Scientist: The target is a DUF4283 domain-containing protein from Fagaceae, possibly just one domain of it: MEKNSLVNTGLVGKLLSDRVINKNVIKAIILKAWRTSKSVQIVDLKENIFFFKFACEGDKKRILELGPWNIEGFPLILKRWHQNLSIEDMDFSSIPIWI

The starting binder is an antibody Fv: VH: QVQLQESGPGLVAPSQSLSITCTVSGFSLSEYFINWVRQPPGKGLEWLGMIFFQDYKAYNSALKSRLSISKDNSKSQVFLKMNSLHTDDTARYYCARDGVAGMDYWGQGTTVTVSS VL: DIVLTQSPASLSASVGETVTITCRASGNIYGYLAWYQQKQGKSPQLLVYYADRLADGVPSRFSGSGSGTQYSLKINSLQPDDFGSYYCQHEDDIYTFGGGTKLEIK

The two are predicted to dock like this:
Amino acid sequence: MEKNSLVNTGLVGKLLSDRVINKNVIKAIILKAWRTSKSVQIVDLKENIFFFKFACEGDKKRILELGPWNIEGFPLILKRWHQNLSIEDMDFSSIPIWI
Amino acid sequence: QVQLQESGPGLVAPSQSLSITCTVSGFSLSEYFINWVRQPPGKGLEWLGMIFFQDYKAYNSALKSRLSISKDNSKSQVFLKMNSLHTDDTARYYCARDGVAGMDYWGQGTTVTVSS
Amino acid sequence: DIVLTQSPASLSASVGETVTITCRASGNIYGYLAWYQQKQGKSPQLLVYYADRLADGVPSRFSGSGSGTQYSLKINSLQPDDFGSYYCQHEDDIYTFGGGTKLEIK
């Protein structure tokens, strides 16, 4: 059902860096900066592309609205994803469209 | 409504390969991680690996060289393959759906016996 | 890799008693810990996720707690249906189960 679906509580993020940044460094920075109600689970999808699993939609919405975010001097671009999009089809150069 | 069902070979000889299919219904494979977990007779649970999206996979570090997980969203199926079987691979093999609330639905499991 | 150590490995208790099972992590797991119940011959069932949230349909006499490296599952007023094995599990890129706790009714 809807409450357990990752579509509602997940975000895809791309770190705009010319090198790979260690996930543990990213996790430490995110945990310090985002201060969500529960820790965000961070899944390493590809080089500098991550899936962020939030404990609730409220935390996800807040983090999207408070952006943009920066890690180690590089922008972190966050996108909502739809179940029919592949990672390769996401446009990380612009603000997510809310539909 | 949500269901997962494992189907495997039952008995397999050592050094051969194991193939298990997890068939799901009542949810989309694109919205959840799918995990594989096994349990040897009389022992605890051992996580084998997971798949999400088409290309995100993670494996138990000790077994990674022998494991492969794949899926076919159009058939609502997830596949586990394990090569170079040993008798210690005898276990009940489960697939489980994994979302916000952890692994909330499990298959009933399929028993695989590796016997010479 | 994170190692989860459950204690006790086995436990006997009477109906009506309160029991606590513990799970210690080898490093900070940030509350990403679940508890599963497995009755003999059955598939595991999720009890608690995110350390302290009850899964749907789980009686309120179950509760989870903890943070950092120390986590607990508490069962108040044990019922006959509660015996079986209990596993903690950490969720990250690599998942890890604890060794289990077998709960037997005296």

What is the site like?

Colleague: It combines an N-terminal stretch, strands, a hydrophobic patch and several lysines. All structures and binding changes here are computed, with no measurement to confirm them. HC and LC mark the binder's heavy and light chains, each numbered sequentially; unprefixed residues are the target's.

Scientist: Is HC Phe53Pro neutral for binding?

Colleague: No, it's predicted to be very detrimental. This CDR-H2 ring rests against Leu45, Trp81 and Ile87. The mutant has no reliable pose, but proline probably covers that patch poorly and may distort the loop.

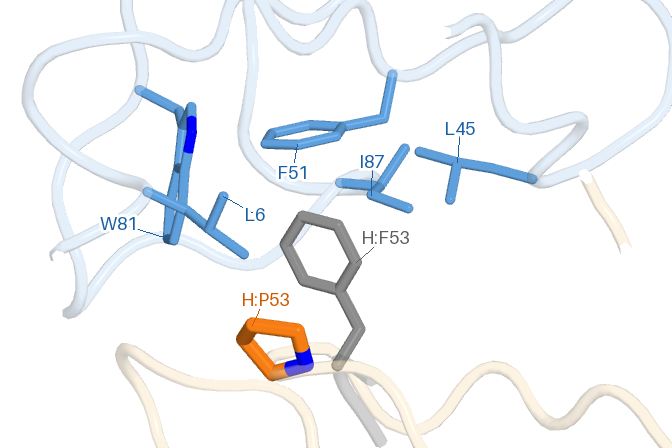
HC Phe53Pro is overlaid on the earlier pose near Leu45, Trp81 and Ile87, with the old side chain gray, the new orange and target residues blue. These views use one predicted model apiece and draw its polar contacts as dashes; the text counts only contacts that most of the models share.

Scientist: Is the effect of HC Gly99Phe + LC Tyr32His positive, negative or null?

Colleague: Strongly negative in the prediction, with no dependable placement. The HC Gly99 backbone hydrogen-bonds to Lys53, while LC Tyr32 lies along Ser39 to Gln41, bonding to their backbone. Crowding from phenylalanine or histidine's shorter reach could be responsible.

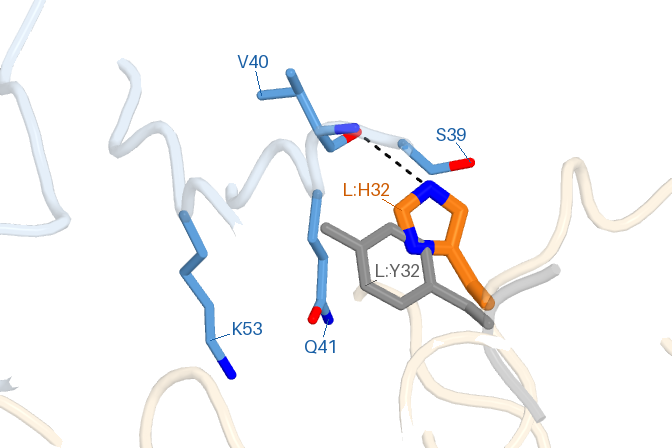
LC Tyr32His is shown with Ser39, Val40 and Gln41.

Scientist: Is HC Phe33Thr + HC Gly99Gln + LC Tyr32Met deleterious?

Colleague: Yes, predicted binding is far worse. Those same two positions change, and HC Phe33 gives up the ring that meets Leu6 and Val43. The pose is uncertain, and the mutations' effects can't be separated.

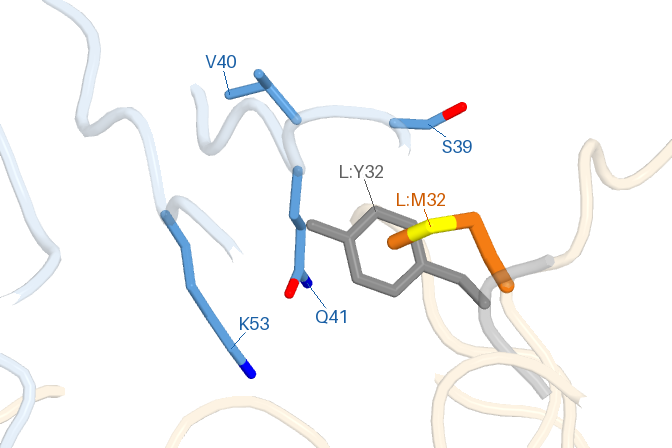
LC Tyr32Met is overlaid on the earlier pose beside Ser39, Val40 and Gln41.

Scientist: Is LC Tyr50Trp a neutral change?

Colleague: No, it's computed to be detrimental. The CDR-L2 tyrosine sits against Lys38 and Ala55. Tryptophan may be too bulky there, though there is no trustworthy pose to show it.

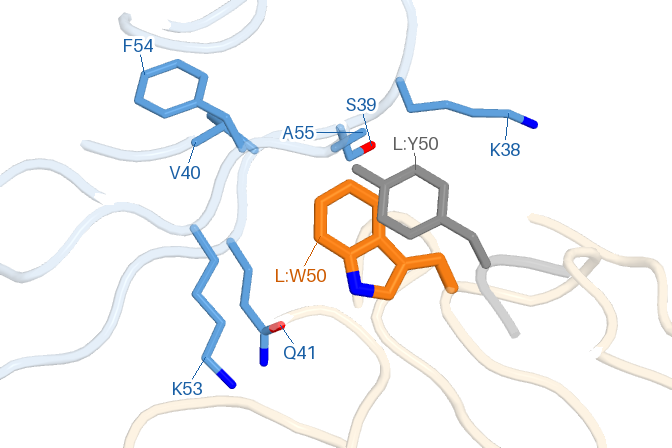
LC Tyr50Trp is shown with Lys38, Ser39 and Ala55.

Scientist: Which way does HC Ala58His move affinity, if at all?

Colleague: Upward, by prediction. Alanine makes no steady contact, whereas histidine reaches Asp44 and hydrogen-bonds to its backbone, plausibly securing that strand. Elsewhere, LC Asp93 gains a bond to the same backbone, and LC Glu91 a salt bridge to Lys53. This mutant becomes the template, the running best that receives further mutations.

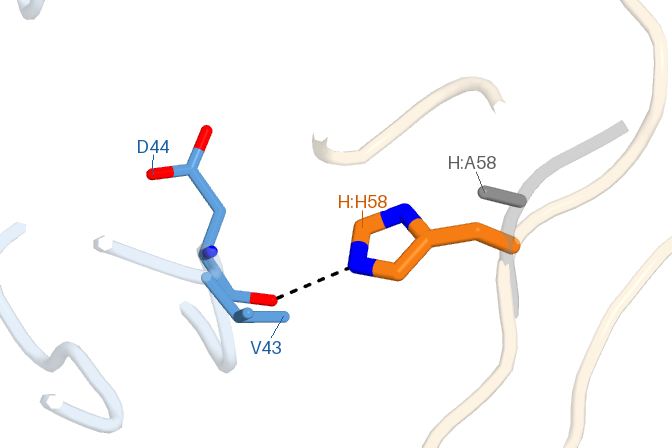
HC Ala58His is shown with Val43 and Asp44.

Scientist: Does HC Tyr56Gly + HC Asp98Ser + LC Tyr50Ala harm binding?

Colleague: Yes, it's expected to. HC Tyr56 covers Leu45 and Ile87, HC Asp98 pairs with Lys53, and LC Tyr50 meets Lys38 and Ala55. Their smaller replacements at most graze the target, so any of these losses could matter.

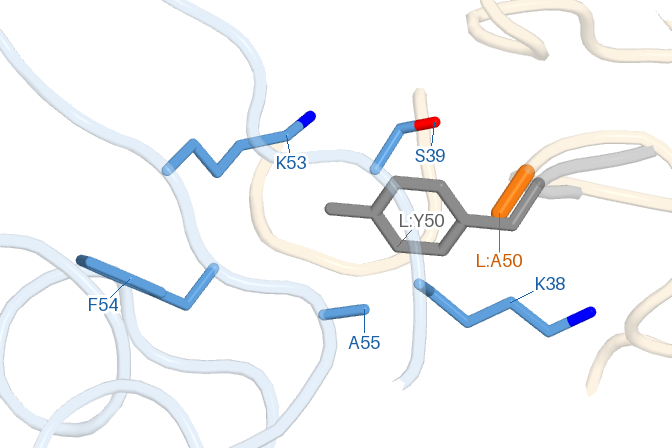
LC Tyr50Ala is shown with Lys38 and Ala55.

Scientist: Is LC Asp93Ser neutral as far as binding goes?

Colleague: No, it's modelled as detrimental. Serine at this CDR-L3 position keeps the bond to Asp44's backbone and removes a like charge beside it, but loses the Lys23 salt bridge. Bridges from LC Glu91 and LC Asp92 also go, and the losses apparently outweigh the relief.

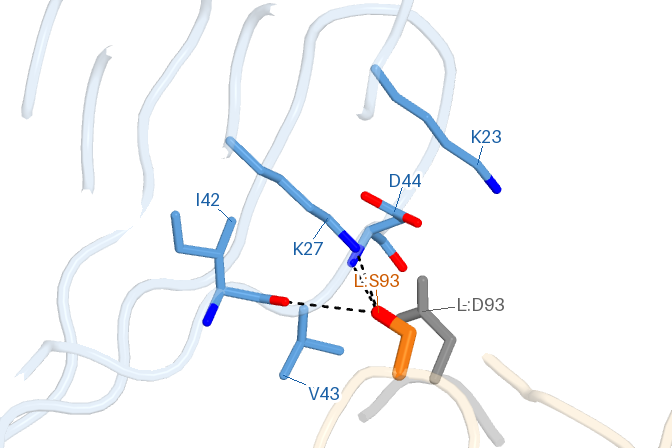
LC Asp93Ser is shown with Lys23 and Asp44.

Scientist: Is HC Tyr32Arg + LC Asp56Tyr positive, negative or null for affinity?

Colleague: Sharply negative, as computed, with no convincing pose. HC Tyr32 lies against Glu2, Asn4 and Ser5, and LC Asp56 forms a salt bridge with Lys3. Either mutation might loosen the hold on the N-terminus.

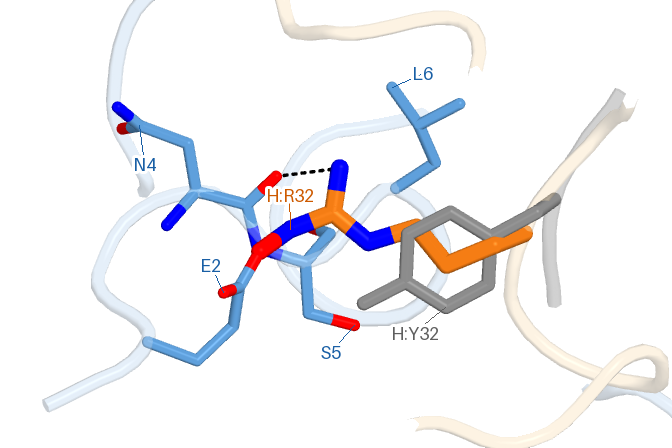
HC Tyr32Arg is shown with Glu2, Asn4 and Ser5.

Scientist: Is LC Asp56Ser + LC Asp93Trp deleterious?

Colleague: Yes, severely so in the prediction. It removes the acidic partners of Lys3 and Lys23, and tryptophan may crowd Asp44. That remains inference, since the mutant can't be placed reliably.

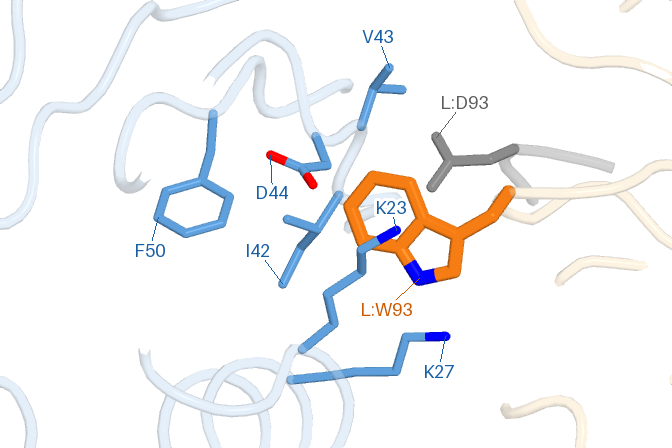
LC Asp93Trp is shown with Lys23, Lys27 and Asp44.

Scientist: Does HC Phe52Leu + LC Asp93Ser leave binding unchanged?

Colleague: No, it's predicted to be beneficial, and both mutations enter the template. HC Leu52 contacts Val43, where phenylalanine touched Leu45. LC Ser93 hydrogen-bonds to Lys23 and Asp44. LC Asp92 and LC Tyr95 gain bonds to Gln41, while LC Tyr32 loses its bonds to the target backbone. Since serine alone fares worse, leucine seems to make the difference, perhaps by letting the interface settle differently. It is untested on its own.

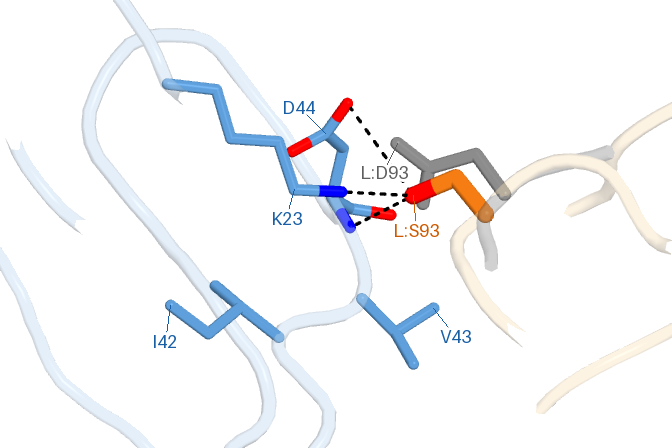
LC Asp93Ser is shown with Lys23, Val43 and Asp44.

Scientist: Does HC Tyr32Trp raise affinity, lower it or neither?

Colleague: It lowers predicted affinity. Tryptophan adds contact with Glu2 but loses tyrosine's hydrogen bond to the Ser5 backbone. Links from HC Glu31 to Ser5, HC Val100 to Asn4 and LC Asp56 to Lys3 also break, suggesting that the larger ring displaces the N-terminus.

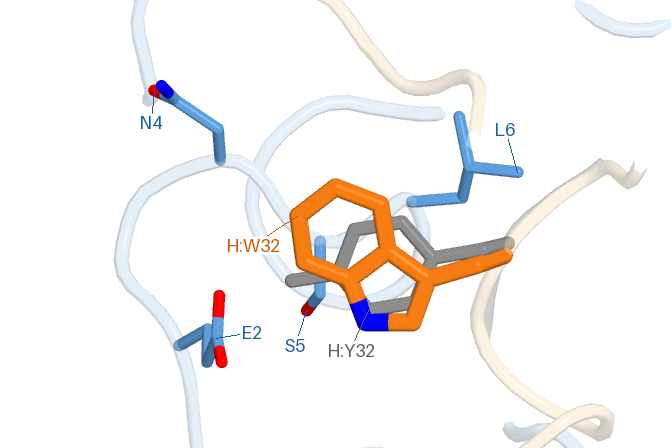
HC Tyr32Trp is shown with Glu2, Asn4 and Ser5.

Scientist: Is LC Tyr30Lys harmful to binding?

Colleague: Yes, as modelled. The CDR-L1 tyrosine leans on Lys27 and Leu31, and its backbone bonds to Ser39; lysine keeps only Leu31. CDR-L3 also loses its bonds to Lys23. Positive charge probably suits this lysine-rich surface poorly.

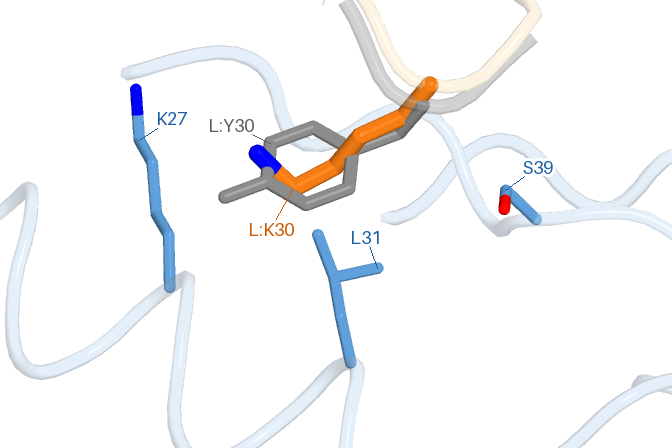
LC Tyr30Lys is shown with Lys27, Leu31 and Ser39.

Scientist: Is HC Ala101Thr + LC Arg53Asn + LC Asp92Gly neutral?

Colleague: No, computed binding improves, and all three join the template. HC Thr101, like alanine, only brushes Asn4. LC Asn53 hydrogen-bonds to Lys38, where arginine may have been repelled. LC Gly92 keeps its backbone bond to Gln41 but gives up salt bridges to Lys23 and Lys27. The contacts don't fully explain the gain, and no single mutation can take credit.

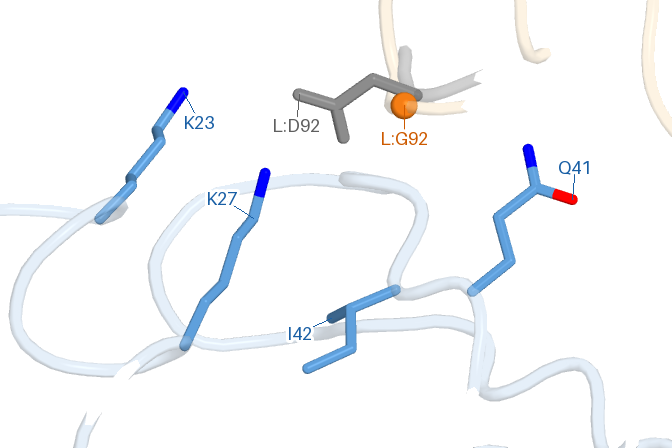
LC Asp92Gly is shown with Lys23, Lys27 and Gln41.

Scientist: Is the effect of HC Arg97Tyr positive, negative or null?

Colleague: Strongly negative, by prediction. This CDR-H3 arginine forms a salt bridge with Glu2, whereas tyrosine scarcely reaches Met1. Hydrogen bonds from HC Tyr32 to Glu2 and HC Val100 to Asn4 vanish too, so the charge pair likely anchors the N-terminus.

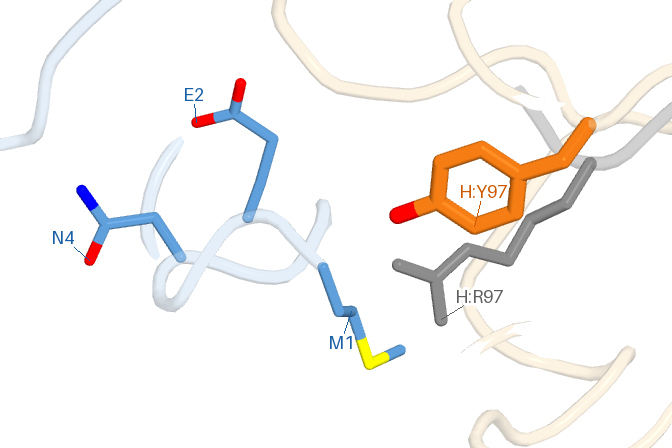
HC Arg97Tyr is shown with Met1, Glu2 and Asn4.

Scientist: Is HC Glu31Asp + HC Asp98Glu deleterious?

Colleague: Yes, binding is expected to weaken. HC Asp31 keeps the backbone bond to Leu6 and contact with Val7, but loses Ser5 and Gln83. HC Glu98 still pairs with Lys53. With the charges preserved, side-chain length probably matters, though neither mutation is isolated.

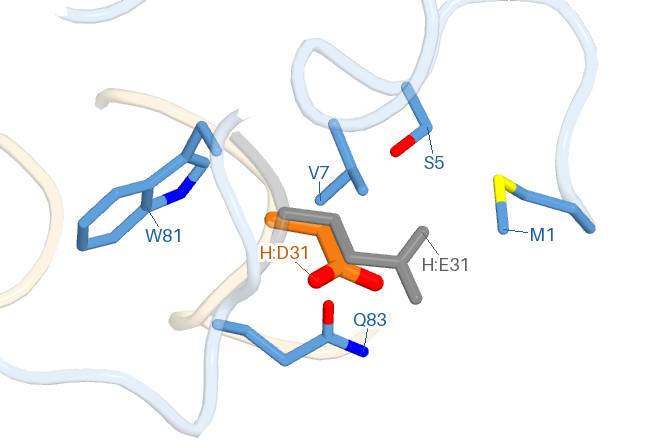
HC Glu31Asp is shown with Ser5, Val7 and Gln83.

Scientist: Which design comes out best?

Colleague: The one carrying HC Phe52Leu + HC Ala58His + HC Ala101Thr + LC Arg53Asn + LC Asp92Gly + LC Asp93Ser. It has a confidently modelled interface and is predicted to bind far better than the start: VH: QVQLQESGPGLVAPSQSLSITCTVSGFSLSEYFINWVRQPPGKGLEWLGMILFQDYKHYNSALKSRLSISKDNSKSQVFLKMNSLHTDDTARYYCARDGVTGMDYWGQGTTVTVSS VL: DIVLTQSPASLSASVGETVTITCRASGNIYGYLAWYQQKQGKSPQLLVYYADNLADGVPSRFSGSGSGTQYSLKINSLQPDDFGSYYCQHEGSIYTFGGGTKLEIK

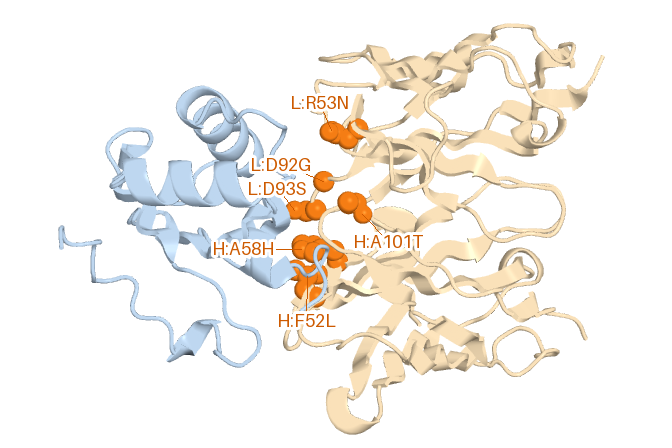
The final complex is shown with the target pale blue, the binder pale orange and side chains that differ from the start as orange spheres.

Scientist: So what does this target want from a binder?

Colleague: The predictions favor an aromatic ring, HC Phe53, on the Leu45, Trp81 and Ile87 patch, and tyrosines at LC positions 30 and 50. Around Asp44 they favor hydrogen bonding from HC His58, and from LC Ser93 when HC Leu52 accompanies it. At the N-terminus they favor positive HC Arg97 opposite Glu2, and HC Tyr32 beside Ser5.

Combined mutants suggest, less firmly, keeping HC Gly99, the rings of HC Phe33, HC Tyr56 and LC Tyr32, the reach of HC Glu31, the acids HC Asp98 and LC Asp56 facing Lys53 and Lys3, and neutral LC Asn53 beside Lys38. Not every salt bridge appears necessary, as LC Gly92 illustrates. The predictions disfavor proline at the hydrophobic patch, tryptophan in place of HC Tyr32 or LC Tyr50, lysine beside Lys27, and losing the charge partner of Glu2.